A lysine on a surface loop offers a binder two things to hold: a greasy stem and a positive tip. One such lysine stands beside an exposed strand on our target, a clostridial PemK/MazF family toxin from a type II toxin-antitoxin system. The binder is a nanobody, and both chains are numbered sequentially, without an antibody numbering scheme.

Target: MRPPDSTTSRTGKTRNLTSFTARNGKKRTNARSGFRPGDVVVVKDMPYKDIPGGKTRPSVVLSSYEHNKARQDLVVAKISGSAVAGKWDLKIERWLEAGLKKPSKVVCDHITVVSKVSVRTIGRLDAETLAGVREKITLLFGL

Starting nanobody: EVQLVESGGGLVQAGGSLRLSCVASGITLKDRLNAWYRQPPGNERDWVATIYKEMSTYADSVKGRFTVSRDNAKNTLYLQMNSLEPEDTATYYCWDVEDDIWGQGTLVTVSS

This is the structural model for those sequences.
């Protein structure tokens, strides 16, 4: 097993792997790094509850960690509490474990882009459900 | 009028344990979706854990080490943190997801 430290020694020091502190003096006050596929998110500053006339719903992050780290946006699929209505819907069997308040589905063909600064993570899909979502995405795009 | 107040932060050595509390007033936590977030110095807030009713979910970085729980009689949310590492150093916030209410945070420092 090789050492897991991926930092190249440019100055003879190991950096960036020892702490979440801002050792290099840079602040990360305006970007949401660390979003991963399968993260369940809600819109910042809008409560996750039933609101008359409101359409705020959770979403699941589809885009890769590498994409999310490099860009200000996330690619997401909508999560809905309505009944499964077709082949592009995927029921979330373990919705409580995913951080959701009610039985829900991923609407796998309802893909959109959201700003990282507009969302907050509340949970994650289990690995089996995320794999199912990815299968639906593959079919959607004819891959 | 609604307040969430975190406490229990402090200095602890790597490998140690700490329990954070979040006491709510003006709102009853029972049957609400609540979360813990943390903000490492100079970084953005990161999700730690969410609890709803009797179910909880965790960020991968803390799974197996941290446990969120709630005592409804005391209207208090807890975060039990075990096997602490220096990377866990952060200000920890409790969050009522449903009404978007945050506490002021409690600082946890994990020294080597």

Every structure here is a prediction, and every binding outcome is computed from those structures, not measured.

At the start, the nanobody's framework and CDR2 meet the target strand from R120 to G123. CDR2 also reaches the target's helical L96 and E97, while all three CDRs approach that lysine, K101. Each candidate is made from, and compared with, the parent, meaning the best design so far. Swaps are always in the nanobody.

Q: Y52 in CDR2 rests on target L96 and K101, and W95 in CDR3 on target R120 and I122. What do Y52I and W95R do?

A: Predicted affinity is much lower, and no reliable pose emerges. Both aromatic rings are gone, and an arginine facing target R120 may add repulsion.

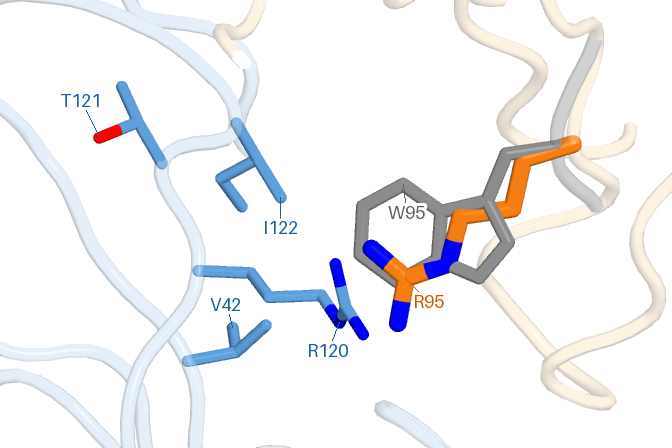
W95R overlaid on the parent's pose near target R120 and I122, with the old side chain gray, the new one orange and target residues blue. Dashes in these pictures mark polar contacts in a single prediction; the text counts only contacts that most of the models share.

Q: In CDR3, V97 touches target I122, and D100 sits near the like-charged target D45. How about V97T with D100Y?

A: The predicted effect is strongly negative. The model cannot place this candidate with confidence, so we can only suspect that a hydroxyl suits the greasy I122 poorly.

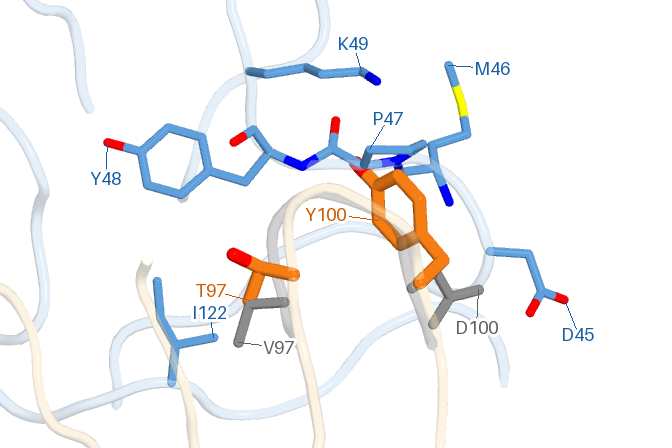
D100Y and V97T overlaid on the parent's pose near target D45 and I122.

Q: L33 in CDR1 lies against target Y48 and K101, and E98 forms a salt bridge with that lysine. What if L33P and E98I join Y52S and D100G, which replace the ring on target L96 and K101 and the acid near target D45?

A: This candidate comes out far behind in the prediction, with no dependable pose. Stripping away K101's packing partners and its countercharge together is a plausible cause.

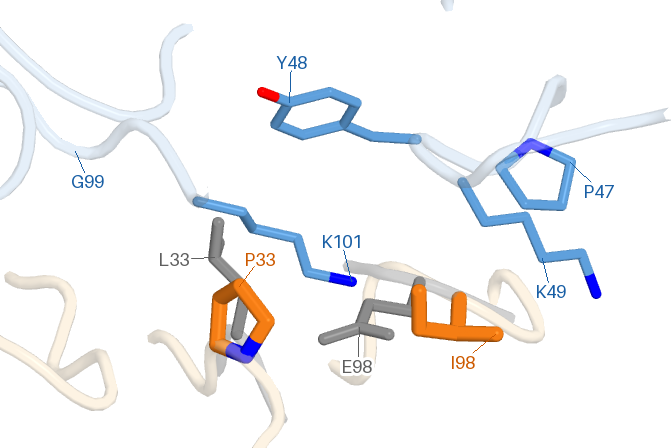
L33P and E98I overlaid on the parent's pose near target Y48 and K101.

Q: L33 and Y52 both touch target K101. Can the ring trade places, through L33Y and Y52I?

A: The pair is predicted to be very harmful. Y33 hydrogen-bonds to the backbone of target G99, but I52 keeps only K101, losing L96. The pose shifts and E98 stops packing on the lysine, suggesting that the new ring cannot stand in for the old.

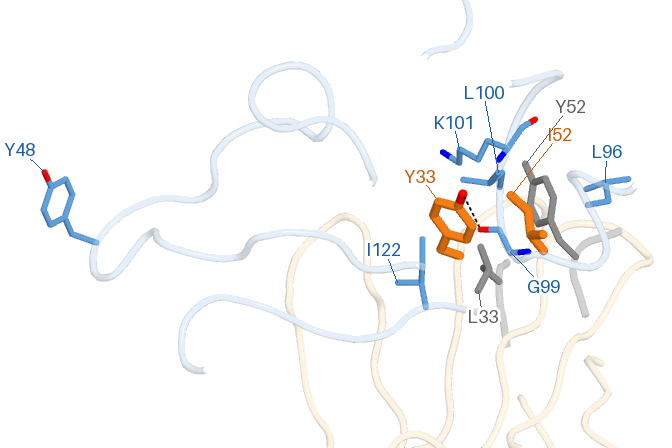
L33Y and Y52I beside target L96, G99 and K101.

Q: What follows from W95N and E98P, replacing the ring on target R120 and I122 and the acid paired with target K101?

A: The candidate is predicted to bind far more weakly. N95 only grazes R120, and P98 trades the salt bridge for a backbone hydrogen bond with target Y48. As the pose moves, V97 and W102 also leave the strand, so tryptophan's bulk may support a whole patch.

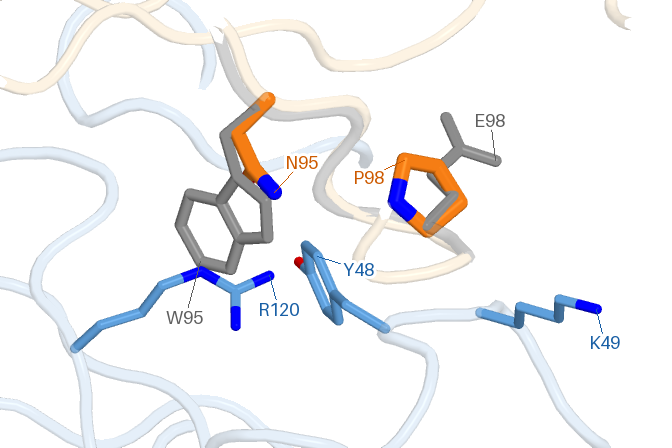
E98P and W95N near target Y48 and R120, with the parent overlaid on the new pose.

Q: Suppose L33Y enlarges the leucine on target Y48 and K101, while V97I enlarges the valine on target I122?

A: Predicted affinity is lower. Y33 adds hydrogen bonds to the backbone of target G99 and L100, I97 stays on I122, and the shifted pose pairs the nanobody's D60 with target R124. These gains do not explain the loss.

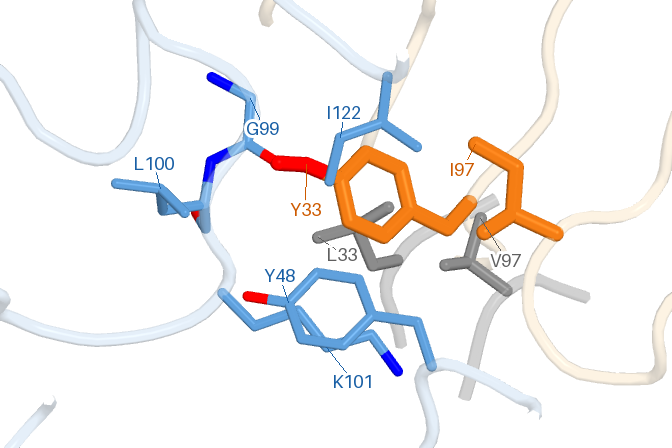
L33Y and V97I beside target G99, L100, K101 and I122.

Q: Y58 only brushes target R124. What about Y58D, along with L33Y and Y52L around target K101 and V97R at target I122?

A: The predicted effect is heavily negative, and the pose is unresolved. A long, charged arginine seems ill suited to I122, though any of the swaps could contribute.

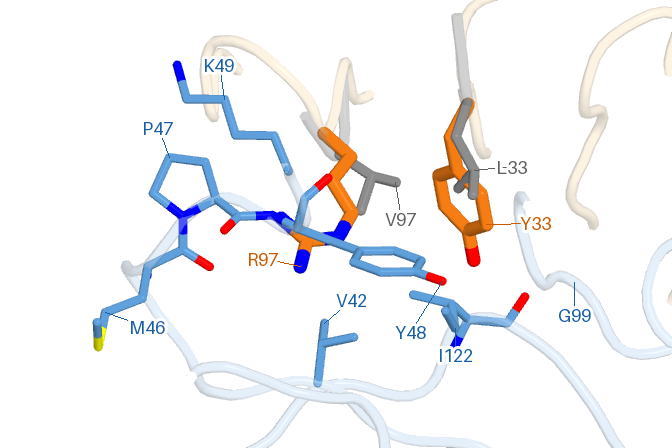
V97R and L33Y overlaid on the parent's pose near target Y48, G99 and I122.

Q: D99 forms a salt bridge with target K49, and D100 lies near target D45. How do D99E and D100V fare with L33Y and Y52R, both at positions touching target K101?

A: They come out far behind in the prediction, without a trustworthy pose. R52 would bring positive charge toward the lysine, which is one possible liability.

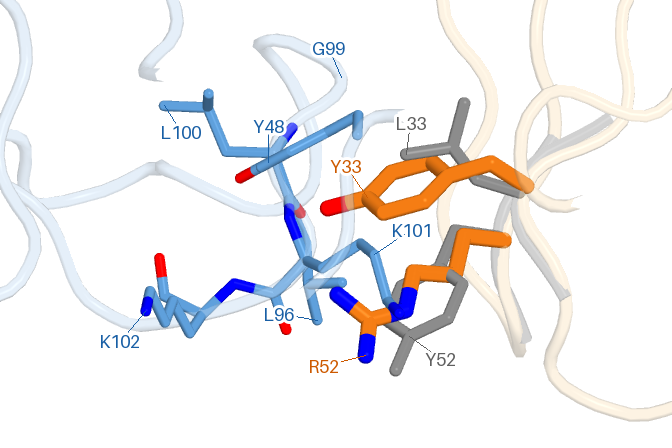
L33Y and Y52R overlaid on the parent's pose near target L96 and K101.

Q: L33, Y52 and E98 surround target K101, and Y58 grazes target R124. What happens with L33F, Y52F, Y58W and E98Q?

A: Predicted affinity is much lower. In the altered pose F33 lies along target G99 to K101, and W58 still only grazes R124. F52 keeps target L96 but leaves the lysine, which Q98 hardly reaches. Losing both that ring contact and the salt bridge probably matters.

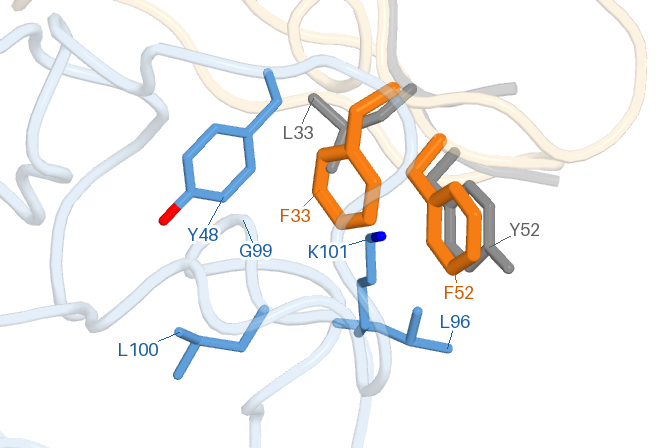
L33F and Y52F beside target L96, G99 and K101.

Q: M55 rests on target L96 and E97, and E98 both packs and pairs with target K101. What do M55H and E98D bring?

A: The predicted effect is positive, and this candidate becomes the parent. H55 keeps L96, while the shorter D98 keeps the salt bridge without the packing. The pose adjusts, and D100 no longer crowds target D45. Relief of that repulsion may help, but neither swap can take the credit alone.

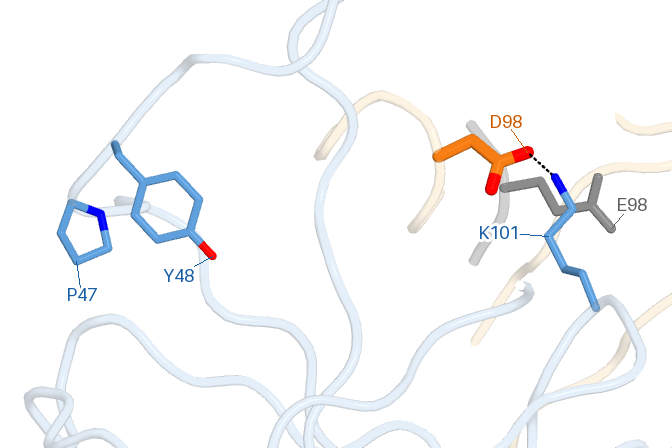
E98D beside target P47, Y48 and K101.

Q: Now Y52 touches target L96 and K101, H55 touches L96, T57 hydrogen-bonds to the backbone of target E97, and D100 brushes target K44. What of Y52Q, H55V, T57N and D100Y?

A: The set is predicted to be very harmful. Yet Q52 hydrogen-bonds to target L100 and K101, V55 touches L96 and E97, N57 bonds to the backbone of target E97 and R124, and Y100 settles on target K44 to M46. The shift pulls L33 off K101 and W47 off target I122, perhaps costing more than the new contacts repay.

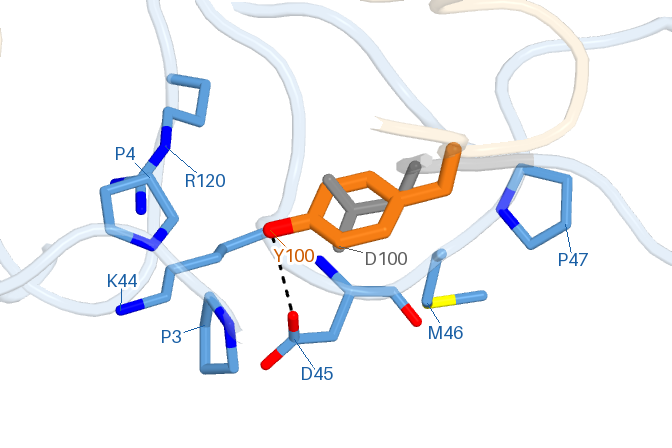
D100Y beside target K44, D45 and M46.

Q: T50 hydrogen-bonds to the backbone of target I122. What if T50E accompanies Y52Q, at the ring on target L96 and K101?

A: The candidate is predicted to bind much more weakly, and no convincing pose is found. Glutamate cannot donate a hydrogen bond as threonine does, and its charge may be hard to bury here.

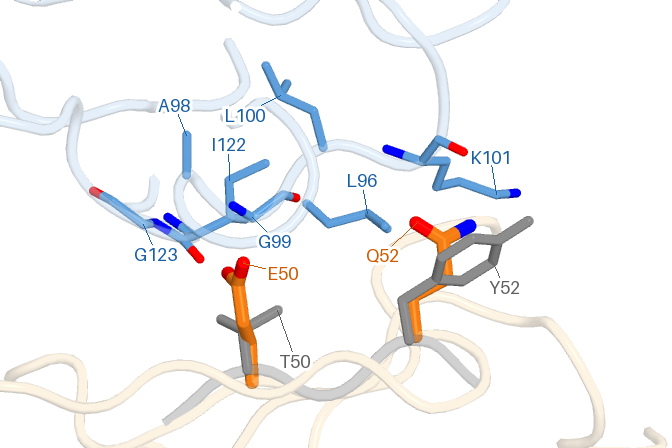
T50E and Y52Q overlaid on the parent's pose near target L96, K101 and I122.

Q: The nanobody's R32, N34 and K53 make no lasting contact, while V97 touches target I122. How do R32K, N34L, K53E and V97I fare?

A: They come out ahead in the prediction, and all carry forward in the new parent. I97 stays on I122, the other three still lack steady contacts, and the pose shifts so that D31 gains a backbone hydrogen bond to target K101. The effect may be indirect, through loop shape. V97I also appeared in a losing candidate, so its own worth is uncertain.

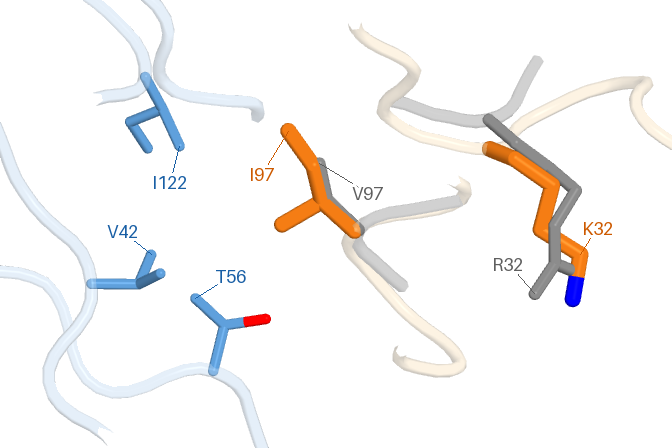
V97I and R32K, shown with target V42, T56 and I122.

Q: In this parent, Y52 rests on target K101 and I97 on target I122. What about histidine at both, Y52H and I97H?

A: Predicted affinity is far lower. H52 keeps the lysine, but H97 leaves I122 for target V42 and K44. D31 loses its hydrogen bond and W95 its contact with V42, so a polar ring at 97 may unsettle the nonpolar patch.

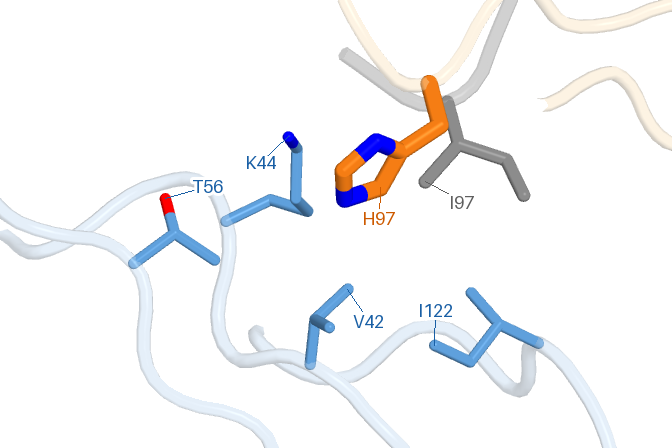
I97H among target V42, K44 and I122.

Q: L33 lies on target K101, and T57 bonds to the backbone of target E97. Where do L33N and T57H lead?

A: The predicted effect is strongly negative. After a shift in pose, N33 still touches K101 and bonds to the backbone of target G99, but H57 scarcely reaches E97. The lost threonine bond and the lost leucine are both suspects.

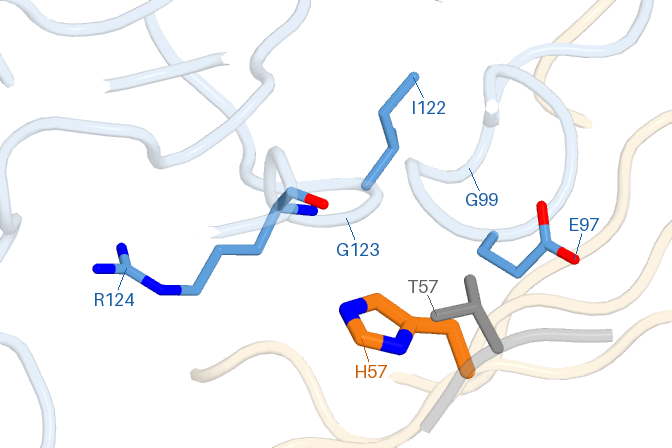
T57H near target E97, G123 and R124.

Q: What happens when T50V removes the hydroxyl at the backbone of target I122, and Y52Q replaces the ring on target K101?

A: This candidate falls far behind in the prediction. V50 packs against I122 without the hydrogen bond, while Q52 touches target L96 and K101 and bonds to the lysine's backbone. The shifted pose also brings the nanobody's R45 near target R120. That repulsion, the missing bond or the missing ring could be responsible.

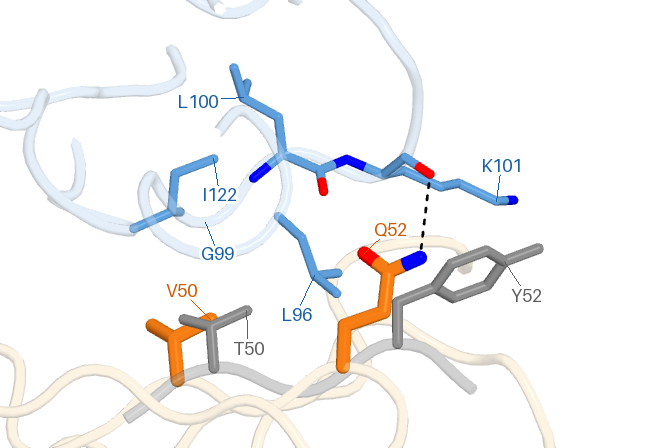
Y52Q and T50V beside target L96, K101 and I122.

The best design overall carries R32K, N34L, K53E, M55H, V97I and E98D. It has a confidently modelled interface and is predicted to bind far more tightly than the start.

Final nanobody: EVQLVESGGGLVQAGGSLRLSCVASGITLKDKLLAWYRQPPGNERDWVATIYEEHSTYADSVKGRFTVSRDNAKNTLYLQMNSLEPEDTATYYCWDIDDDIWGQGTLVTVSS

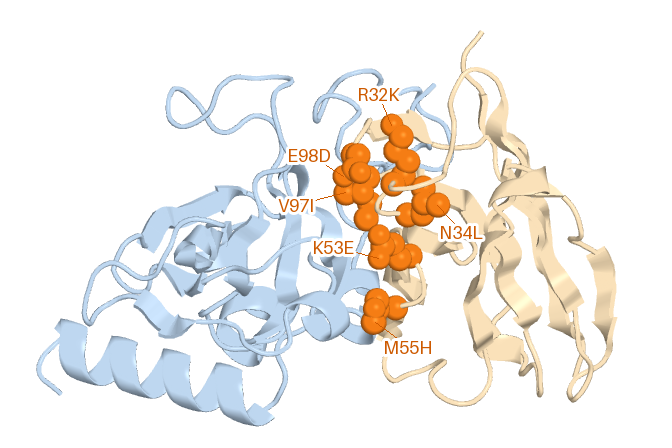
The whole final complex, with the target pale blue, the nanobody pale orange and side chains that differ from the start as orange spheres.

So what does this target want? Along its V42 and R120 to G123, the predictions favor aromatic and nonpolar cover from the nanobody's W47, W95, W102 and isoleucine or valine at 97. They favor hydroxyl-bearing residues, Y37, T50 and T57, for hydrogen bonds to the backbone of target T121, I122 and E97 respectively. At target K101, they favor L33 and Y52 for packing, an acid at 98 for the charge, and the backbone bond from D31. Around the rim, H55 covers target L96, D60 pairs with target R36, and the framework meets target M1 and P3.

The predictions argue against polar or charged residues at 95 and 97, dropping the acid at 98, and replacing L33, T50, Y52 or T57, even for extra hydrogen bonds. Since every candidate combines swaps, these are patterns across candidates, and no single swap is proven responsible.